Shaping a minibinder for a Hoeflea LprI-like protein

The target is a Hoeflea protein containing a lysozyme inhibitor LprI-like N-terminal domain, and the sequence used may cover only part of it. The site is a mostly helical surface, bordered by a loop, that mixes hydrophobic and charged side chains.

Target sequence: MFRTYFLSLSIAGLLWGSPALADELPDCIDPQFQVEMTYCAGVDYEKADNELNALWPEVAAAAKERDEYVAEQAKSMGVPTTYEALLTAQRAWLKFRDAECEYQSYSFFGGTGQSMAGSLCLAQITRERIYQLRQAIDER

Starting binder, 71 residues: MTEEQKKAYRFAKKEIPKMPFEEQMRSLFKAFYKLIDAEDRGEDPEFVRMMFQLLYMLYQKAMKEYQKSLQ

All structures and binding effects here are inferred by computation, not observed. The binder meets the target through its second and third helices. Each step makes replacements in the best design so far and is compared with it.

1. A31Y/F32R/I36V. Binder Ala31 has no steady contact, Phe32 rests on target Leu120, and Ile36 on target Asp44 and Lys47. The calculation strongly favors the set, which is carried forward. The pose shifts: Arg32 still touches Leu120 and forms a salt bridge with Asp44, though near the target's like-charged Arg127. Val36 keeps Lys47, while Tyr31 makes no lasting contact. Arginine plausibly suits a spot that is both greasy and acidic, but its contribution is not isolated.

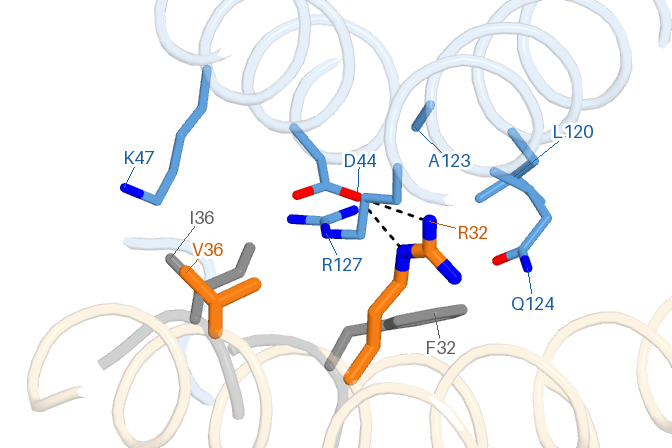
F32R and I36V, with old side chains gray, new ones orange, and target residues including Asp44, Lys47, Leu120 and Arg127 blue. Throughout, dashed lines are the polar contacts of just the one model drawn; some don't hold up in repeat predictions, and the text doesn't count them.

2. R26L/K30R/Y59L. Binder Arg26 lies against target Met37, Lys30 grazes Ile29 and Asp30, and Tyr59 covers Ala117 and Leu120. The calculation is indifferent, so nothing is kept. Leu26 adds target Gln32, Arg30 pairs with Asp30, and Leu59 retains only Leu120. Binder Met25 and Phe29 lose some packing, so gains and losses may cancel.

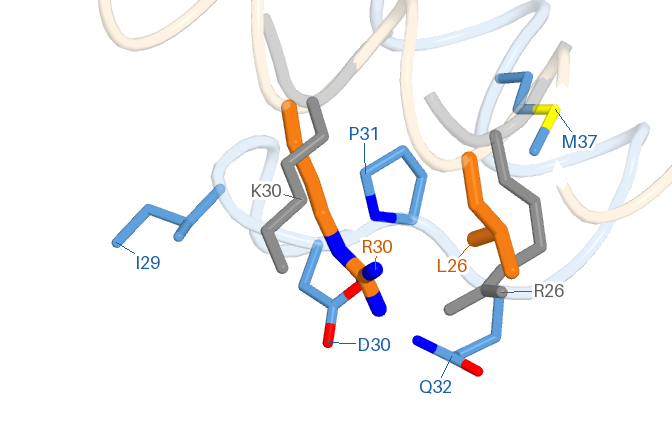
R26L and K30R beside target Asp30, Gln32 and Met37.

3. Y66F. Binder Tyr66 only brushes target Phe108. The replacement is neither favored nor disfavored and is left out. Phe66 has no steady contact, suggesting that the hydroxyl matters little at this edge.

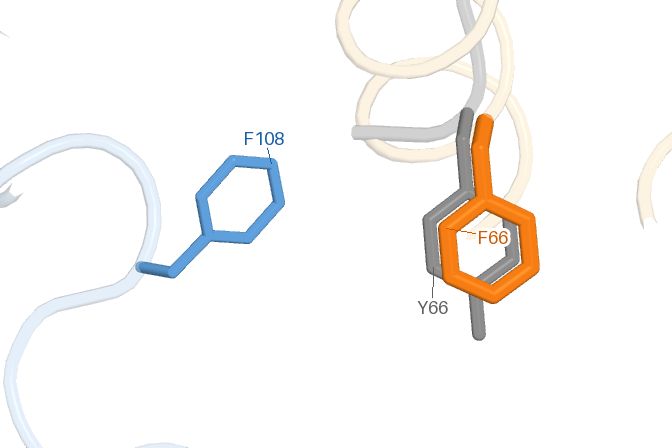
Y66F near target Phe108.

4. M25D/R26Y/E39Y. Binder Met25 sits on target Met37 and Met116, Arg26 on Met37, and Glu39 forms a salt bridge with Arg127. This set is heavily disfavored by the calculation and dropped. No reliable pose emerges. Placing a carboxylate against methionines while removing a charge pair could explain it.

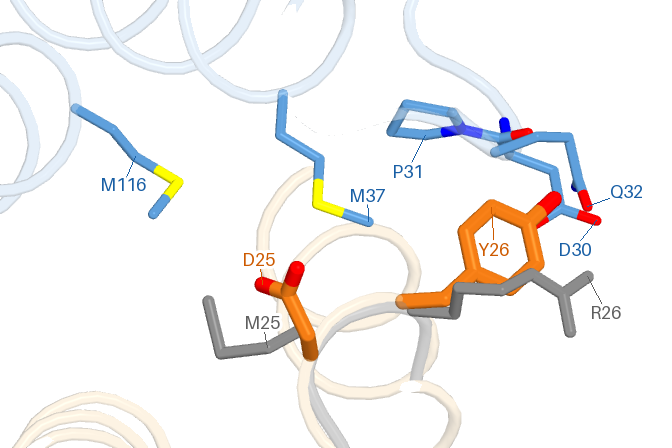
M25D and R26Y, overlaid on the earlier pose, near target Met37 and Met116.

5. R32Q/Q60N/Q67E. Binder Arg32 pairs with target Asp44, Gln60 skims Gln104, and Gln67 touches Phe108 and hydrogen-bonds to the Ser107 backbone. The calculation strongly disfavors the variant, and it is discarded. Its placement is uncertain. Glutamine cannot form the salt bridge, and glutamate cannot normally donate a backbone hydrogen bond, so either loss may matter.

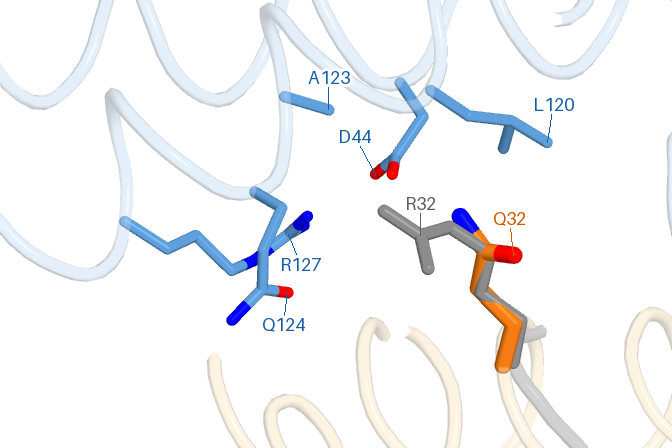
R32Q, overlaid on the earlier pose, near target Asp44, Leu120 and Arg127.

6. M25E/E46S/Y56W. Binder Met25 contacts target Met37 and Met116, Glu46 just reaches Tyr131, and Tyr56 nestles against Leu120, Cys121 and Gln124. Sharply disfavored, the set is rejected. The model finds no dependable binding arrangement. An acid at 25 is again a suspect, and tryptophan may be too bulky at 56.

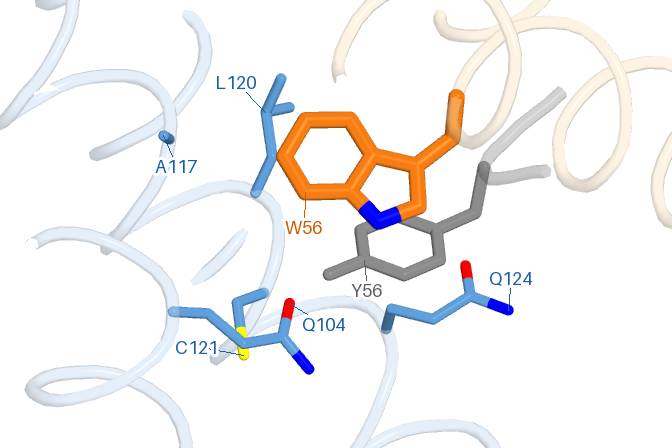
Y56W beside target Leu120, Cys121 and Gln124.

7. Y33W/R49T/F52H. Binder Tyr33 leans on target Cys28 and Ile29, Arg49 pairs with Glu128 and touches Tyr131, and Phe52 lies on Arg127. The calculation disfavors this by a wide margin, so it is not retained. Trp33 additionally reaches target Val43 and Asp44, and His52 hydrogen-bonds to Arg127. However, both binder Thr49 and Gln53 fail to hold Glu128, which may outweigh those additions.

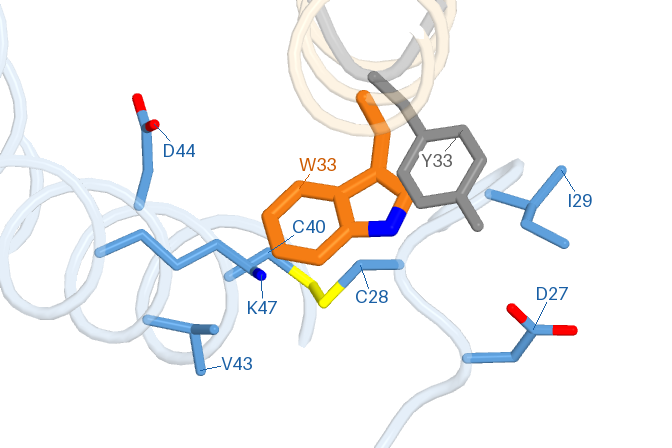
Y33W among target Cys28, Ile29, Val43 and Asp44.

8. K34E/D37E/Y56F. Binder Lys34 and Asp37 have no steady target contacts, while Tyr56 meets target Leu120, Cys121 and Gln124. The set is favored by the calculation and becomes the best design so far. Phe56 keeps those neighbors, neither new glutamate engages the target, and binder Glu46 settles against target Tyr131. Shedding a hydroxyl may suit the partly hydrophobic site, although the contacts do not establish the cause.

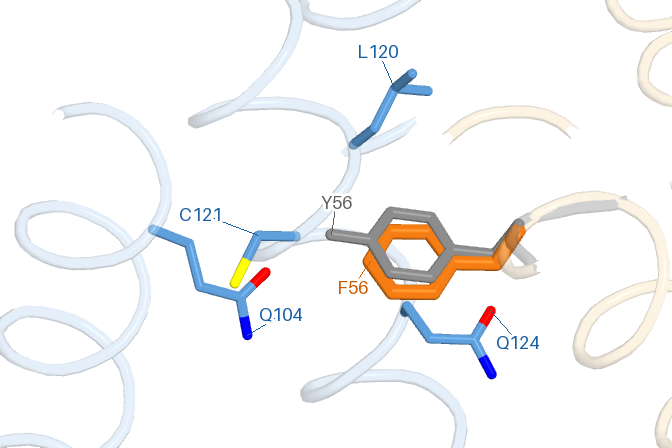
Y56F near target Leu120, Cys121 and Gln124, with the old binder overlaid on the new pose.

9. E34R. Binder Glu34 makes no lasting contact with the target. The calculation shows no real preference, and glutamate stays. Arg34 makes none either. Tolerance of a charge reversal suggests that position 34 contributed little to step 8.

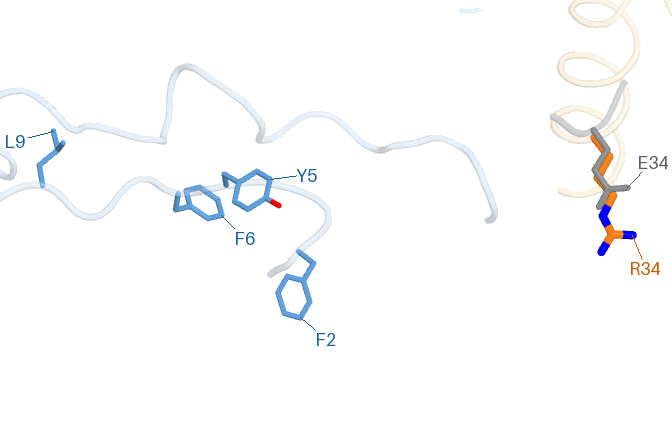
E34R shown with target Phe2, Tyr5, Phe6 and Leu9.

10. Y59L. Binder Tyr59 now touches only target Leu120. Made alone on this background, the replacement is favored and kept. Leu59 preserves that contact. Binder Met63 gains target Gly113 and Ala117, and Lys64 gains Phe108, while Phe29 and Arg32 leave Leu120. The smaller side chain probably lets the third helix sit closer. In step 2, its companions or the different background may have masked this benefit.

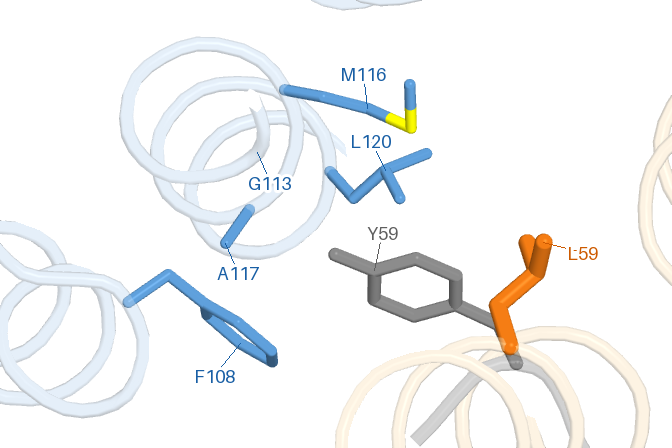
Y59L beside target Gly113, Met116, Ala117 and Leu120.

11. K30R/F52M/Q67S. Binder Lys30 grazes target Ile29 and Asp30, Phe52 rests on Arg127, and Gln67 contacts Phe108 and the Ser107 backbone. The calculation disfavors the combination, which is set aside. Arg30 again pairs with Asp30, and Met52 still touches Arg127. Ser67 keeps Phe108 but loses the hydrogen bond. That loss, or removing the ring beside Arg127, could be responsible.

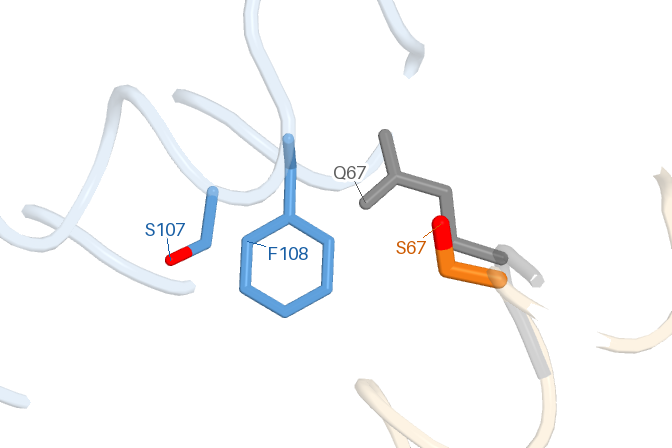
Q67S beside target Ser107 and Phe108.

12. K64L. Binder Lys64 lies against target Phe108. The calculation rates the two designs about equally, so lysine remains. Leu64 makes the same contact, suggesting that lysine's hydrocarbon stem already supplies enough packing.

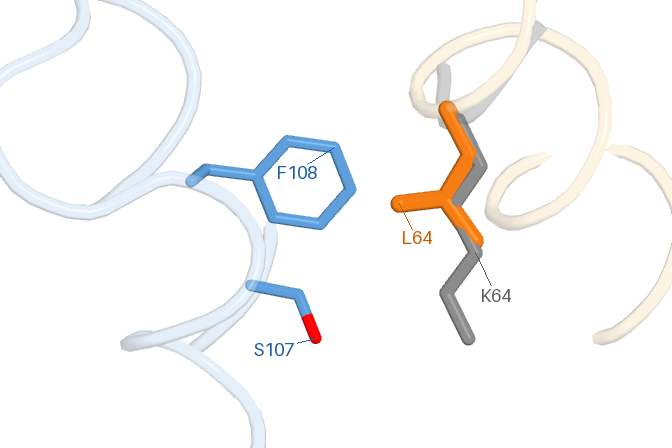
K64L next to target Ser107 and Phe108.

13. M25Q/D40F/F56L. Binder Met25 spans target Met37 and Met116, Asp40 pairs with Lys47 near Glu51, and Phe56 contacts Leu120, Cys121 and Gln124. The variant is strongly disfavored and goes no further. Gln25 loses Met116, Phe40 finds no steady partner, and Leu56 loses Cys121. Thinner packing and the missing salt bridge may both contribute.

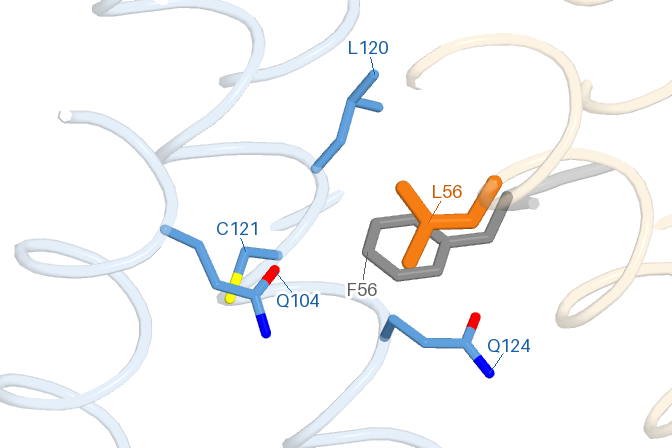
F56L among target Leu120, Cys121 and Gln124.

14. M63N. Binder Met63 fits against target Phe108, Gly113, Met116 and Ala117. Asparagine is disfavored by the calculation, so methionine stays. The pose shifts, and Asn63 keeps Phe108 and hydrogen-bonds to the Ser107 backbone but abandons the rest of the patch. Binder Lys64 and Gln67 also lose their hold. A short polar group apparently cannot replace this long hydrophobic one.

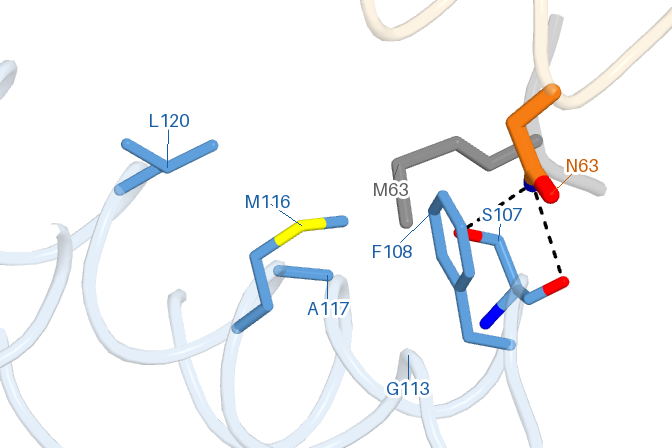
M63N near target Ser107, Phe108, Gly113, Met116 and Ala117.

15. Y33R/Q53R/L59F. Binder Tyr33 touches target Cys28 and Ile29, Gln53 hydrogen-bonds to Glu128, and Leu59 meets Leu120. The calculation disfavors these replacements, and none is adopted. Arg33 keeps the loop contacts and Arg53 forms a salt bridge with Glu128. Phe59 spreads onto target Met116 and Ala117, which binder Met63 loses. This fits the idea that a ring at 59 crowds its neighbor.

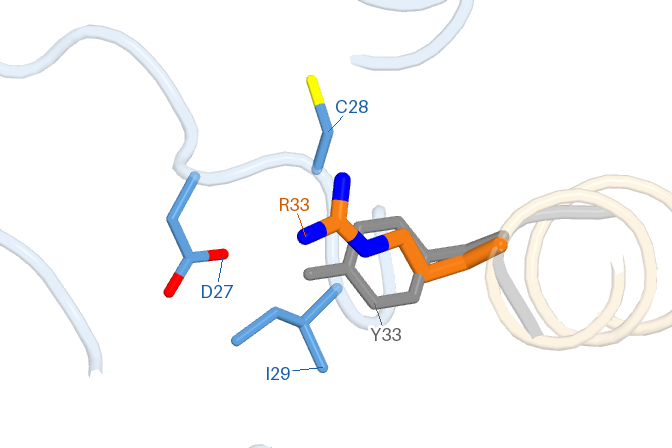
Y33R beside target Cys28 and Ile29, with the old binder overlaid on the new pose.

16. E46W/L59A/M63Q. Binder Glu46 hydrogen-bonds to target Tyr131, Leu59 touches Leu120, and Met63 covers the patch around Phe108 and Ala117. Heavily disfavored by the calculation, the set is abandoned. No trustworthy pose results. Shrinking 59 while making 63 polar likely strips too much hydrophobic contact, though Trp46 may contribute.

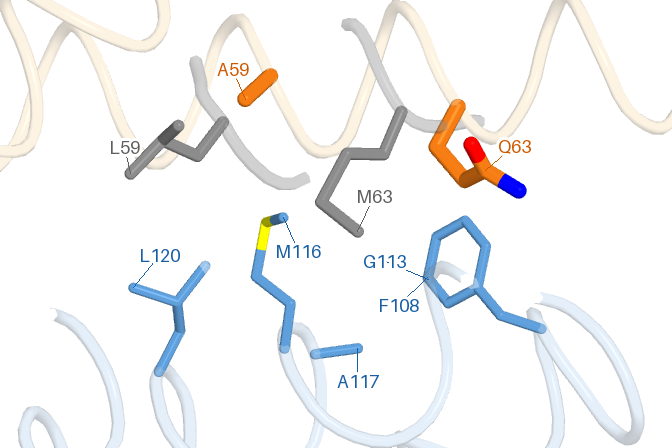
L59A and M63Q, overlaid on the earlier pose, near target Phe108, Ala117 and Leu120.

17. Y33D/E39Q/L59K. Binder Tyr33 rests on target Cys28 and Ile29, Glu39 pairs with Arg127, and Leu59 contacts Leu120. The calculation strongly disfavors the set, which is not kept. In a shifted pose, Asp33 hardly reaches the loop, Lys59 puts a charged residue against Leu120, and Gln39 hydrogen-bonds to target Arg127 and Arg134. These bonds apparently cannot offset the losses, including binder Asp40's salt bridge with target Lys47.

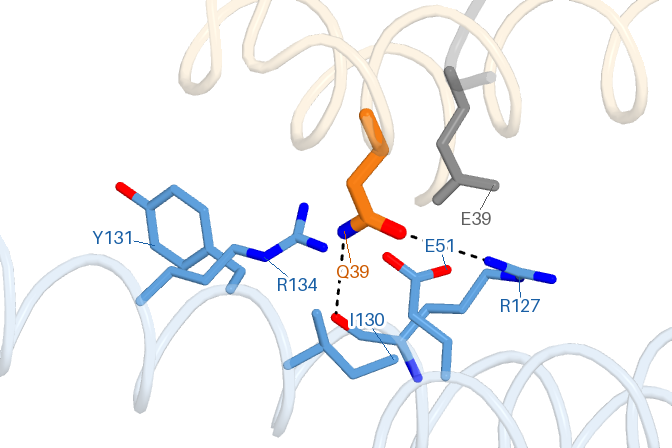
E39Q near target Arg127, Tyr131 and Arg134.

The best design overall comes from step 10 and carries A31Y/F32R/K34E/I36V/D37E/Y56F/Y59L. The calculation strongly favors it over the start and predicts its interface confidently.

Final binder: MTEEQKKAYRFAKKEIPKMPFEEQMRSLFKYRYELVEAEDRGEDPEFVRMMFQLLFMLLQKAMKEYQKSLQ

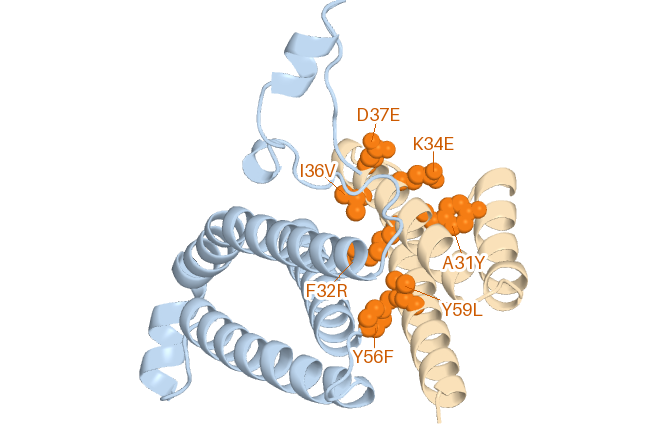
The final complex, with the target pale blue, the binder pale orange, and side chains that differ from the start as orange spheres.

The predictions favor a hydrophobic center: binder Met25 and Phe29 on target Met37 and Met116, Phe56 against Leu120 and Cys121, a compact Leu59 on Leu120, and Met63 stretching from Phe108 to Ala117. Single replacements directly support the choices at 59 and 63. The other preferences rest on grouped replacements or modelled contacts.

Around that center, the predictions favor complementary charges: binder Arg32 with target Asp44, Glu39 with Arg127, Asp40 with Lys47, and Arg49 with Glu128. Binder Tyr33 covers the target loop, Phe52 lies on Arg127, and Gln67 reaches the Ser107 backbone. Positions 34, 64 and 66 tolerate the replacements tried.

The calculations argue against polar or charged residues at 25 and 63, against rings, alanine or lysine at 59, and against giving up established salt bridges. Extra peripheral contacts do not by themselves improve predicted binding.